The target is the MPN domain of the UPF0758 protein Clos_1766 from Alkaliphilus oremlandii: KIKGPDDVSNLLMEEMRYLNKEIFNILLLTTKHDIIAIENISVGSLNASIVHPREVFNRAIKRSSSAIILAHNHPSGDPNPSGEDINITKRLIEAGNIIGISVLDHIIIGDGVYFSMKEHKLI

The starting binder is a nanobody, numbered sequentially along its chain: EVQLVESGGGLVQPGGSLTLSCAASGFTVSNAFNAWYRQAPGKKRELVAFINRASNLYYMDSVKGRFTISRDNAKNSVYLQMNSLRAEDTAVYYCAAVPRGTSRLSWGQGTLVTVSS

Co-folded model of the target and the binder:
């Protein structure tokens, strides 16, 4: 069960902190925020063409998800977001609102540290 | 101790310009995530713009093309240049930062911007 960004970090940090490429994952959640699955959407540099609502929500709908959490890593070790990270996140939130599957947060994994967009009021 | 002090707010006519300044102490602005937020009466505080440690920029849609965030490392300050101001930009503007090695936003006290004829 996911109660906050620390839970996401505890789950993903060791798998994602040392990667030399950007990996974009989604956590698929029940209404009670239990984890249904963790799915990889892309490997390599993130952009809106690759991390598209079509791809993300196809996975979420097929798993009967109530909500999702976005997670990706920065190989540099610096978890602070780029402008593109925010733009992708806002686009997914808008799509989720229409589809009825909430995007709860976007967690960026660095080297032993993370950045929660929700916690920092970016979303 | 981390401190952020905003200045430059005031009353301005629609279409006018203002420059907000944020003087930082207790950390180096070049080594921090720096942001401006704003809060209109009765509204939630919202992100306006940020500049991260790698100098990557973000602007909310309604200010893109009109506002510019920057920092001056020599003065240890962050700025928000606001052009083509509209009544909807009226708000208290807050400087915020996440210094390297910390995880929480540090906030300034805010400076009021009023856009009115």
């Amino acid at each position: 069960k996911i109660k906050g960004p620390d839970d996401v970090s505890n789950l993903l940090m060791e798998e994602m902190r040392y990667l030399n490429k950007e990996i974009f994952n989604i956590l698929l959640l029940t209404t009670k925020h239990d984890i249904i699955a963790i799915e990889n959407i892309s490997v390599g540099s993130l952009n809106a063409s690759i991390v598209h609502p079509r791809e993300v929500f196809n996975r979420a709908i097929k798993r009967s998800s109530s909500a999702i959490i976005l997670a990706h890593n920065h190989p540099s070790g610096d978890p602070n977001p780029s402008g593109e990270d925010i733009n992708i996140t806002k686009r997914l939130i808008e799509a989720g609102n229409i589809i009825g599957i909430s995007v709860l947060d976007h967690i960026i994994i660095g080297d032993g540290v993370y950045f929660s967009m929700k916690e920092h009021k970016l979303i | 101790e981390v401190q952020l002090v905003e200045s430059g707010g005031g009353l301005v006519q629609p279409g006018g310009s203002l420059t907000l300044s944020c003087a930082a102490s207790g950390f180096t602005v070049s080594n921090a995530f720096n942001a401006w937020y704003r809060q209109a009466p009765g509204k939630k505080r919202e992100l306006v713009a940020f500049i991260n440690r790698a100098s990557n920029l973000y602007y909310m849609d309604s200010v893109k093309g009109r506002f510019t965030i920057s920092r001056d490392n020599a003065k240890n300050s962050v700025y928000l240049q606001m052009n083509s101001l509209r009544a909807e930009d009226t708000a208290v503007y807050y400087c915020a930062a996440v210094p390297r090695g910390t995880s929480r936003l540090s906030w300034g006290q805010g400076t009021l911007v009023t856009v009115s004829s």

The site has two neighboring patches. In one, target residues Asp78 to Ser82 form a loop leading into a helix that carries Gly83, Ile86 and Lys90; the binder's CDR2 lies against it. In the other, CDR3 and framework residues approach the target's strand at Tyr114 and Phe115 and its loop at His120 to Leu122. Binder Phe33, in CDR1, spans the two. All structures and outcomes described here come from computation, and none has been measured.

## Trial 1: Tyrosine 58 to methionine

The first substitution changes CDR2 tyrosine 58 to methionine. The tyrosine rests against target Gly83 and Ile86 and hydrogen-bonds to Lys90. Predicted affinity is lower, so the starting design remains the parent, the best design so far. The variant cannot be placed reliably on the target. Methionine has neither ring nor hydroxyl, and either loss could matter.

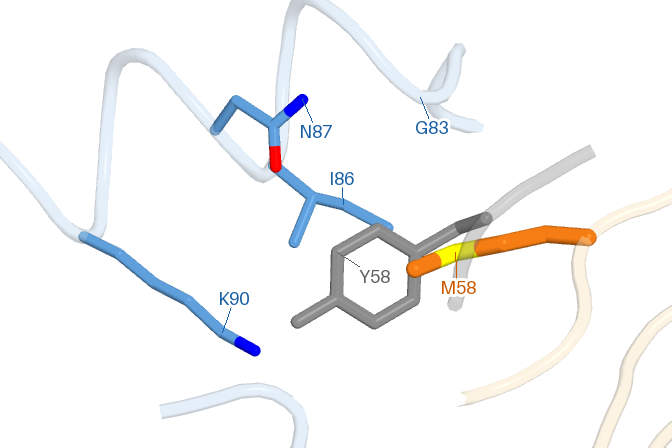
Tyrosine 58 (gray) to methionine (orange), with target Gly83, Ile86, Asn87 and Lys90 in blue. These views use one predicted model apiece and draw its polar contacts as dashes; some don't hold up in repeat predictions, and the text doesn't count them.

## Trial 2: Leucine 105 to methionine

In CDR3, leucine 105, which lies against target His120, becomes methionine. The variant is expected to be a much stronger binder and becomes the parent.

Met105 keeps the same partner, while binder Arg45 gains contact with target Lys121 and binder Ser103 gains a hydrogen bond to the backbone of target Tyr114. The flexible, unbranched side chain may fit the histidine ring better and let its neighbors settle closer.

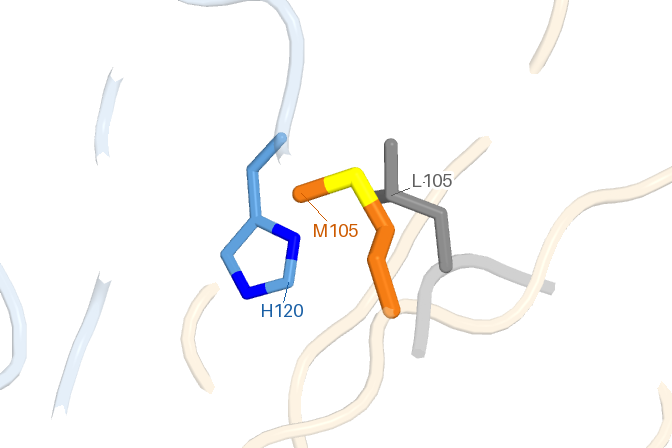
Leucine 105 to methionine, beside target His120.

## Trial 3: Serine 55 to glycine

Serine 55, a CDR2 residue with no lasting target contact, is changed to glycine. Predicted affinity is essentially unchanged, and the parent stays. Glycine makes no steady contact either, suggesting that this side chain contributes little.

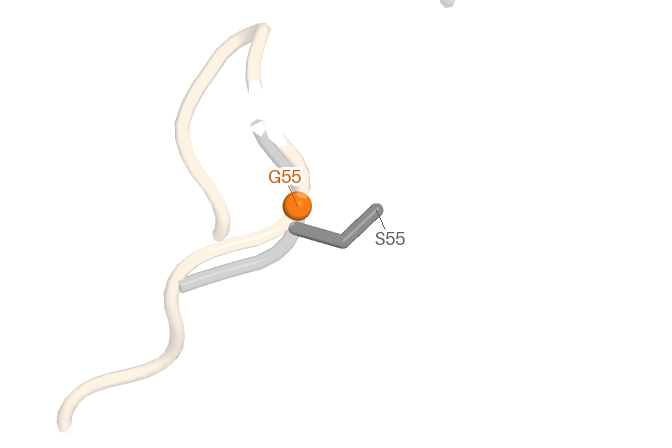
Serine 55 to glycine, with no target residue near enough to draw.

## Trial 4: Tyrosine 58 to alanine

Tyrosine 58, still touching Gly83, Ile86 and Lys90 on the target helix, now becomes alanine. The calculation strongly disfavors this, and tyrosine stays. No dependable binding geometry emerges. Together with the methionine result, this suggests that the helix needs the broad ring, its hydrogen bond, or both.

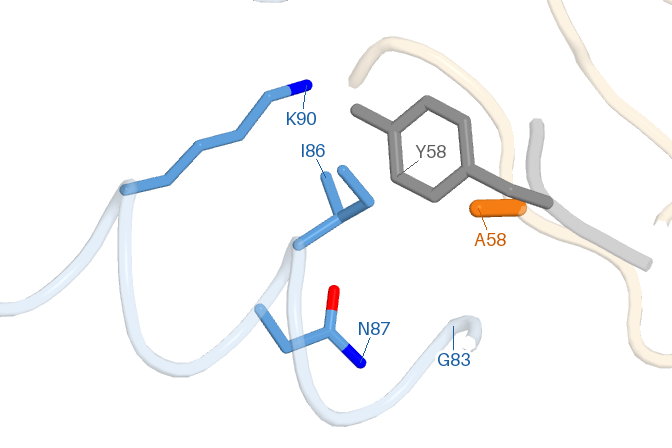
Tyrosine 58 to alanine, with target Gly83, Ile86, Asn87 and Lys90.

## Trial 5: Serine 103 to asparagine

This trial changes CDR3 serine 103 to asparagine. The serine hydrogen-bonds to the backbone of target Tyr114, and through its own backbone to target His120. The calculation has no clear preference, so serine is retained.

Asn103 keeps only the bond to His120. Binder Phe50 and Tyr58 also lose contact with target Pro81 and Gly83, respectively. The contacts do not explain why these losses cost so little.

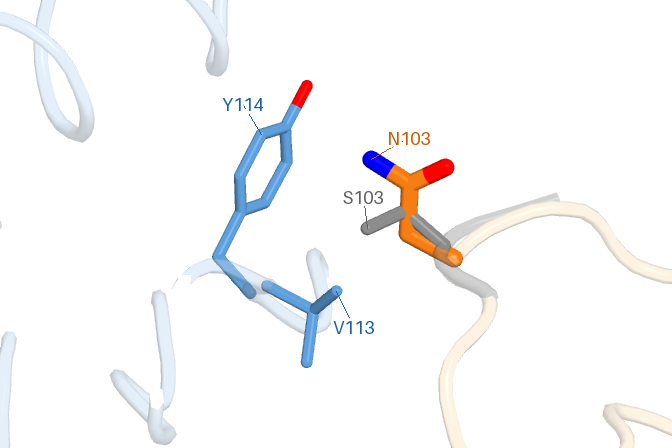
Serine 103 to asparagine, near target Val113 and Tyr114.

## Trial 6: Asparagine 52 to tyrosine

Asparagine 52 of CDR2, hydrogen-bonded to the backbone of target Pro81, is replaced by tyrosine. Predicted affinity is far lower, and the substitution is dropped.

Tyr52 touches target Asp78 and Asn80 and hydrogen-bonds to the former, while binder Asn56 takes up a bond to the Pro81 backbone. However, binder Phe33, Phe50 and Tyr58 lose their respective contacts with target Phe115, Pro81 and Gly83. The larger residue probably makes its own contacts at the expense of the surrounding aromatic packing.

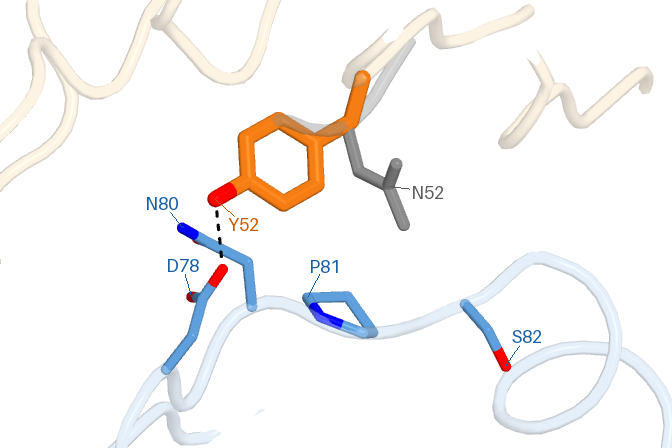
Asparagine 52 to tyrosine, with target Asp78, Asn80, Pro81 and Ser82.

## Trial 7: Arginine 104 to histidine

Arginine 104 in CDR3, which only grazes target His120, becomes histidine. The variant is expected to bind about as well as the parent and is not carried forward. His104 is equally marginal to the interface, which probably accounts for the tolerance.

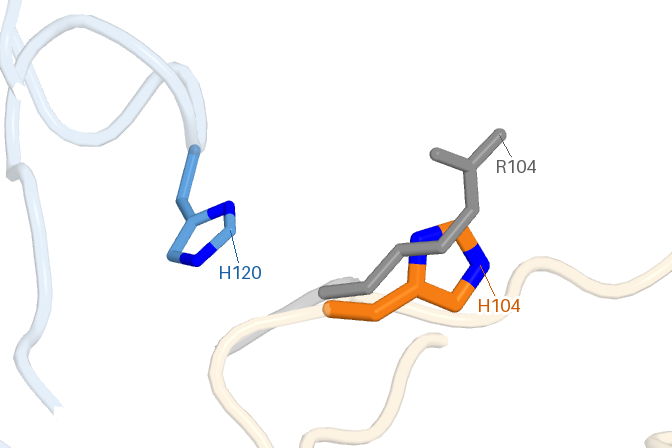
Arginine 104 to histidine, near target His120.

## Trial 8: Threonine 102 to serine

The next substitution takes CDR3 threonine 102, in glancing contact with target Val113, to serine. Predicted affinity is slightly higher, and Ser102 joins Met105 in the parent. Its contact with Val113 is just as faint, so the interface offers no evident reason for the small gain.

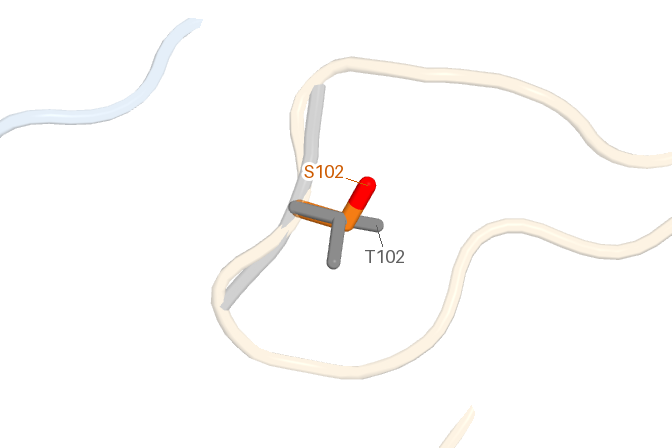
Threonine 102 to serine, with no target residue close enough to show.

## Trial 9: Asparagine 56 to tyrosine

In CDR2, asparagine 56 is changed to tyrosine. The asparagine sits against target Ser82 and hydrogen-bonds to the backbone of Gly83. A much weaker binder is expected, and the parent stands. The variant's placement is uncertain, but a bulky ring plausibly cannot approach the start of the helix as a compact amide does.

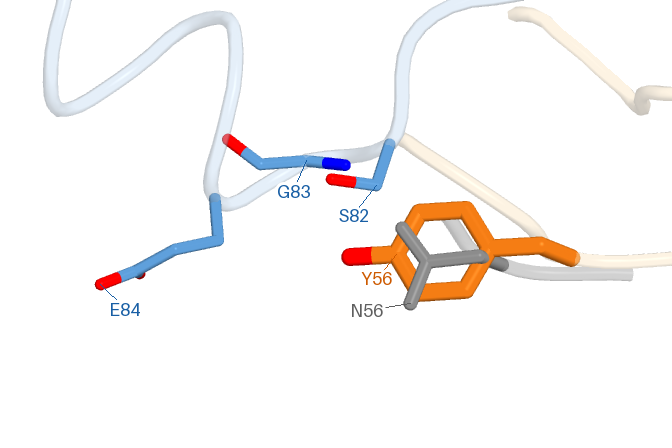
Asparagine 56 to tyrosine, with target Ser82, Gly83 and Glu84.

## Trial 10: Methionine 105 to alanine

Methionine 105, in contact with target His120, is shortened to alanine. This is disfavored by the calculation, and methionine remains.

Ala105 scarcely reaches the histidine. Binder Phe33 and Phe50 gain contact with target Leu122, and binder Tyr37 with His120, but binder Arg53 and Trp107 lose their packing against target Asp78 and Lys121. A methyl group seems too small to cover His120, and the shifts elsewhere apparently do not compensate.

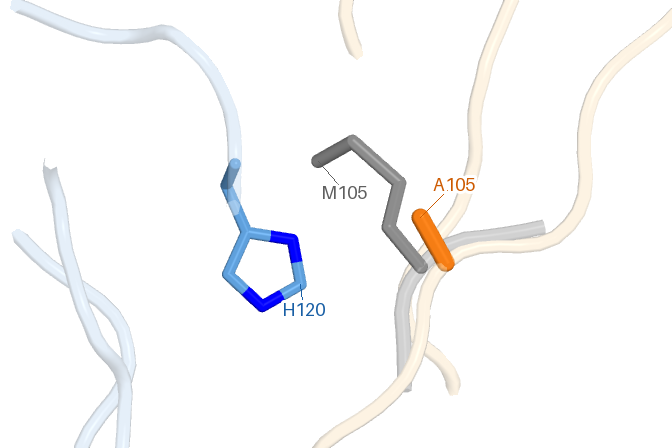
Methionine 105 to alanine, beside target His120.

## Trial 11: Methionine 105 to asparagine

The same methionine, lying against target His120, now becomes asparagine. Predicted affinity falls sharply, leaving the parent in place.

Asn105 touches His120 and hydrogen-bonds to both its side chain and its backbone. Some contacts appear elsewhere, but binder Tyr58 and Ser103 lose their bonds to target Lys90 and Tyr114, and binder Phe33 leaves target Phe115. Burying an amide means stripping away its water, and the new bonds may repay neither that cost nor the disturbance.

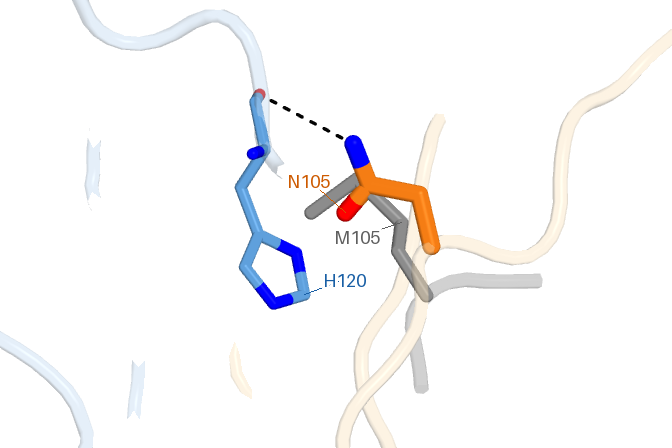
Methionine 105 to asparagine, beside target His120.

## Trial 12: Arginine 53 to threonine

Here CDR2 arginine 53 is changed to threonine. The arginine lies against target Asp78 in a salt bridge, and its backbone hydrogen-bonds to target Asn80. The calculation favors the substitution, and Thr53 enters the parent.

Threonine hydrogen-bonds to Asp78, and binder Arg100 of CDR3 now reaches that residue too. The shorter side chain may make room for Arg100, so that the carboxylate has both a hydroxyl and a positive charge nearby.

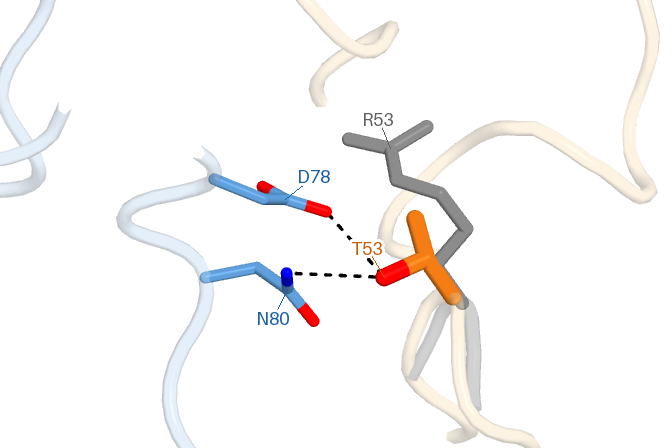
Arginine 53 to threonine, with target Asp78 and Asn80.

## Trial 13: Serine 103 to tyrosine

Serine 103 is replaced by tyrosine. In this parent the serine touches target Tyr114 and holds its hydrogen bonds to the Tyr114 backbone and His120. The variant is expected to be a far weaker binder and is set aside. It has no reliable bound arrangement. Since asparagine is tolerated here, crowding against the strand is a likelier cause than loss of the serine hydroxyl.

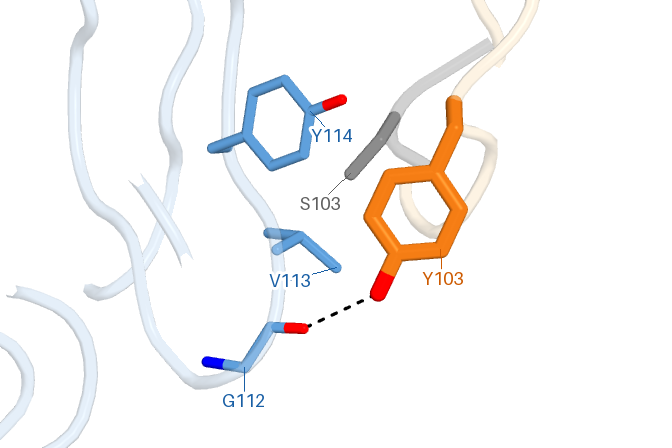
Serine 103 to tyrosine, with target Gly112, Val113 and Tyr114.

## Trial 14: Methionine 105 to leucine

Changing methionine 105 to leucine restores the original neighbor of target His120. Predicted affinity is lower, and methionine is kept.

Leucine still meets His120, and binder Phe33 gains target Leu122, but binder Arg45 and Val98 lose target Lys121 and Phe115. The Arg45 contact thus accompanies methionine in both directions of the exchange, suggesting that this position influences how the surrounding surface seats.

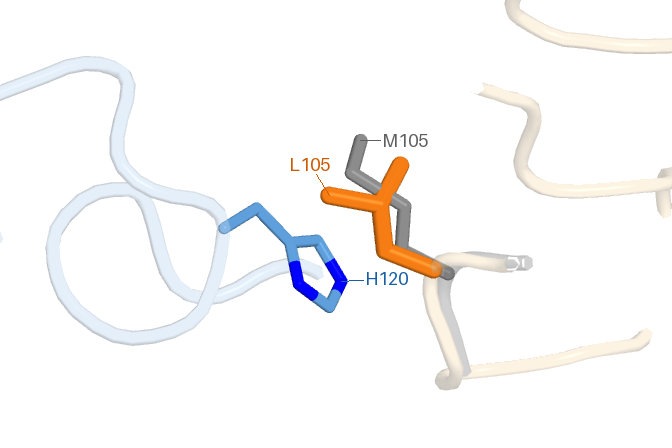
Methionine 105 to leucine, beside target His120.

## The resulting design

The best design combines leucine 105 to methionine, threonine 102 to serine and arginine 53 to threonine: EVQLVESGGGLVQPGGSLTLSCAASGFTVSNAFNAWYRQAPGKKRELVAFINTASNLYYMDSVKGRFTISRDNAKNSVYLQMNSLRAEDTAVYYCAAVPRGSSRMSWGQGTLVTVSS

Its predicted affinity is much higher than that of the starting nanobody. The interface is modelled with confidence and includes a salt bridge from binder Arg100 to target Asp78.

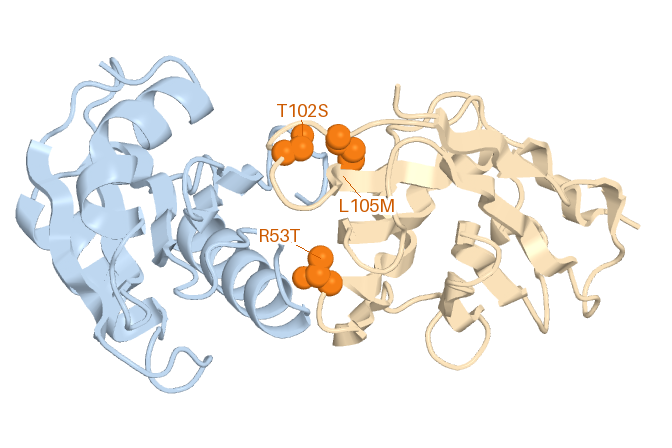
The final complex, with the target pale blue, the binder pale orange and the substituted side chains as orange spheres.

## What the target wants

At the target's loop and helix, the predictions favor a binder with tyrosine at 58, compact asparagines at 52 and 56 to bond with the target backbone, and threonine at 53 sharing Asp78 with Arg100. Binder Phe33 and Phe50 supply further packing, and framework Tyr37, Arg45, Leu47 and Trp107 meet target His120 to Leu122, although no trial tests these residues.

Against His120, the predictions favor a long, flexible, nonpolar methionine at binder position 105 over branched, small or polar alternatives. Serine is slightly preferred at 102, while 55 and 104 tolerate the one substitution tried at each. The calculations argue against removing the tyrosine at 58, placing a residue as bulky as tyrosine at 52, 56 or 103, or adding local hydrogen bonds at the expense of the wider interface.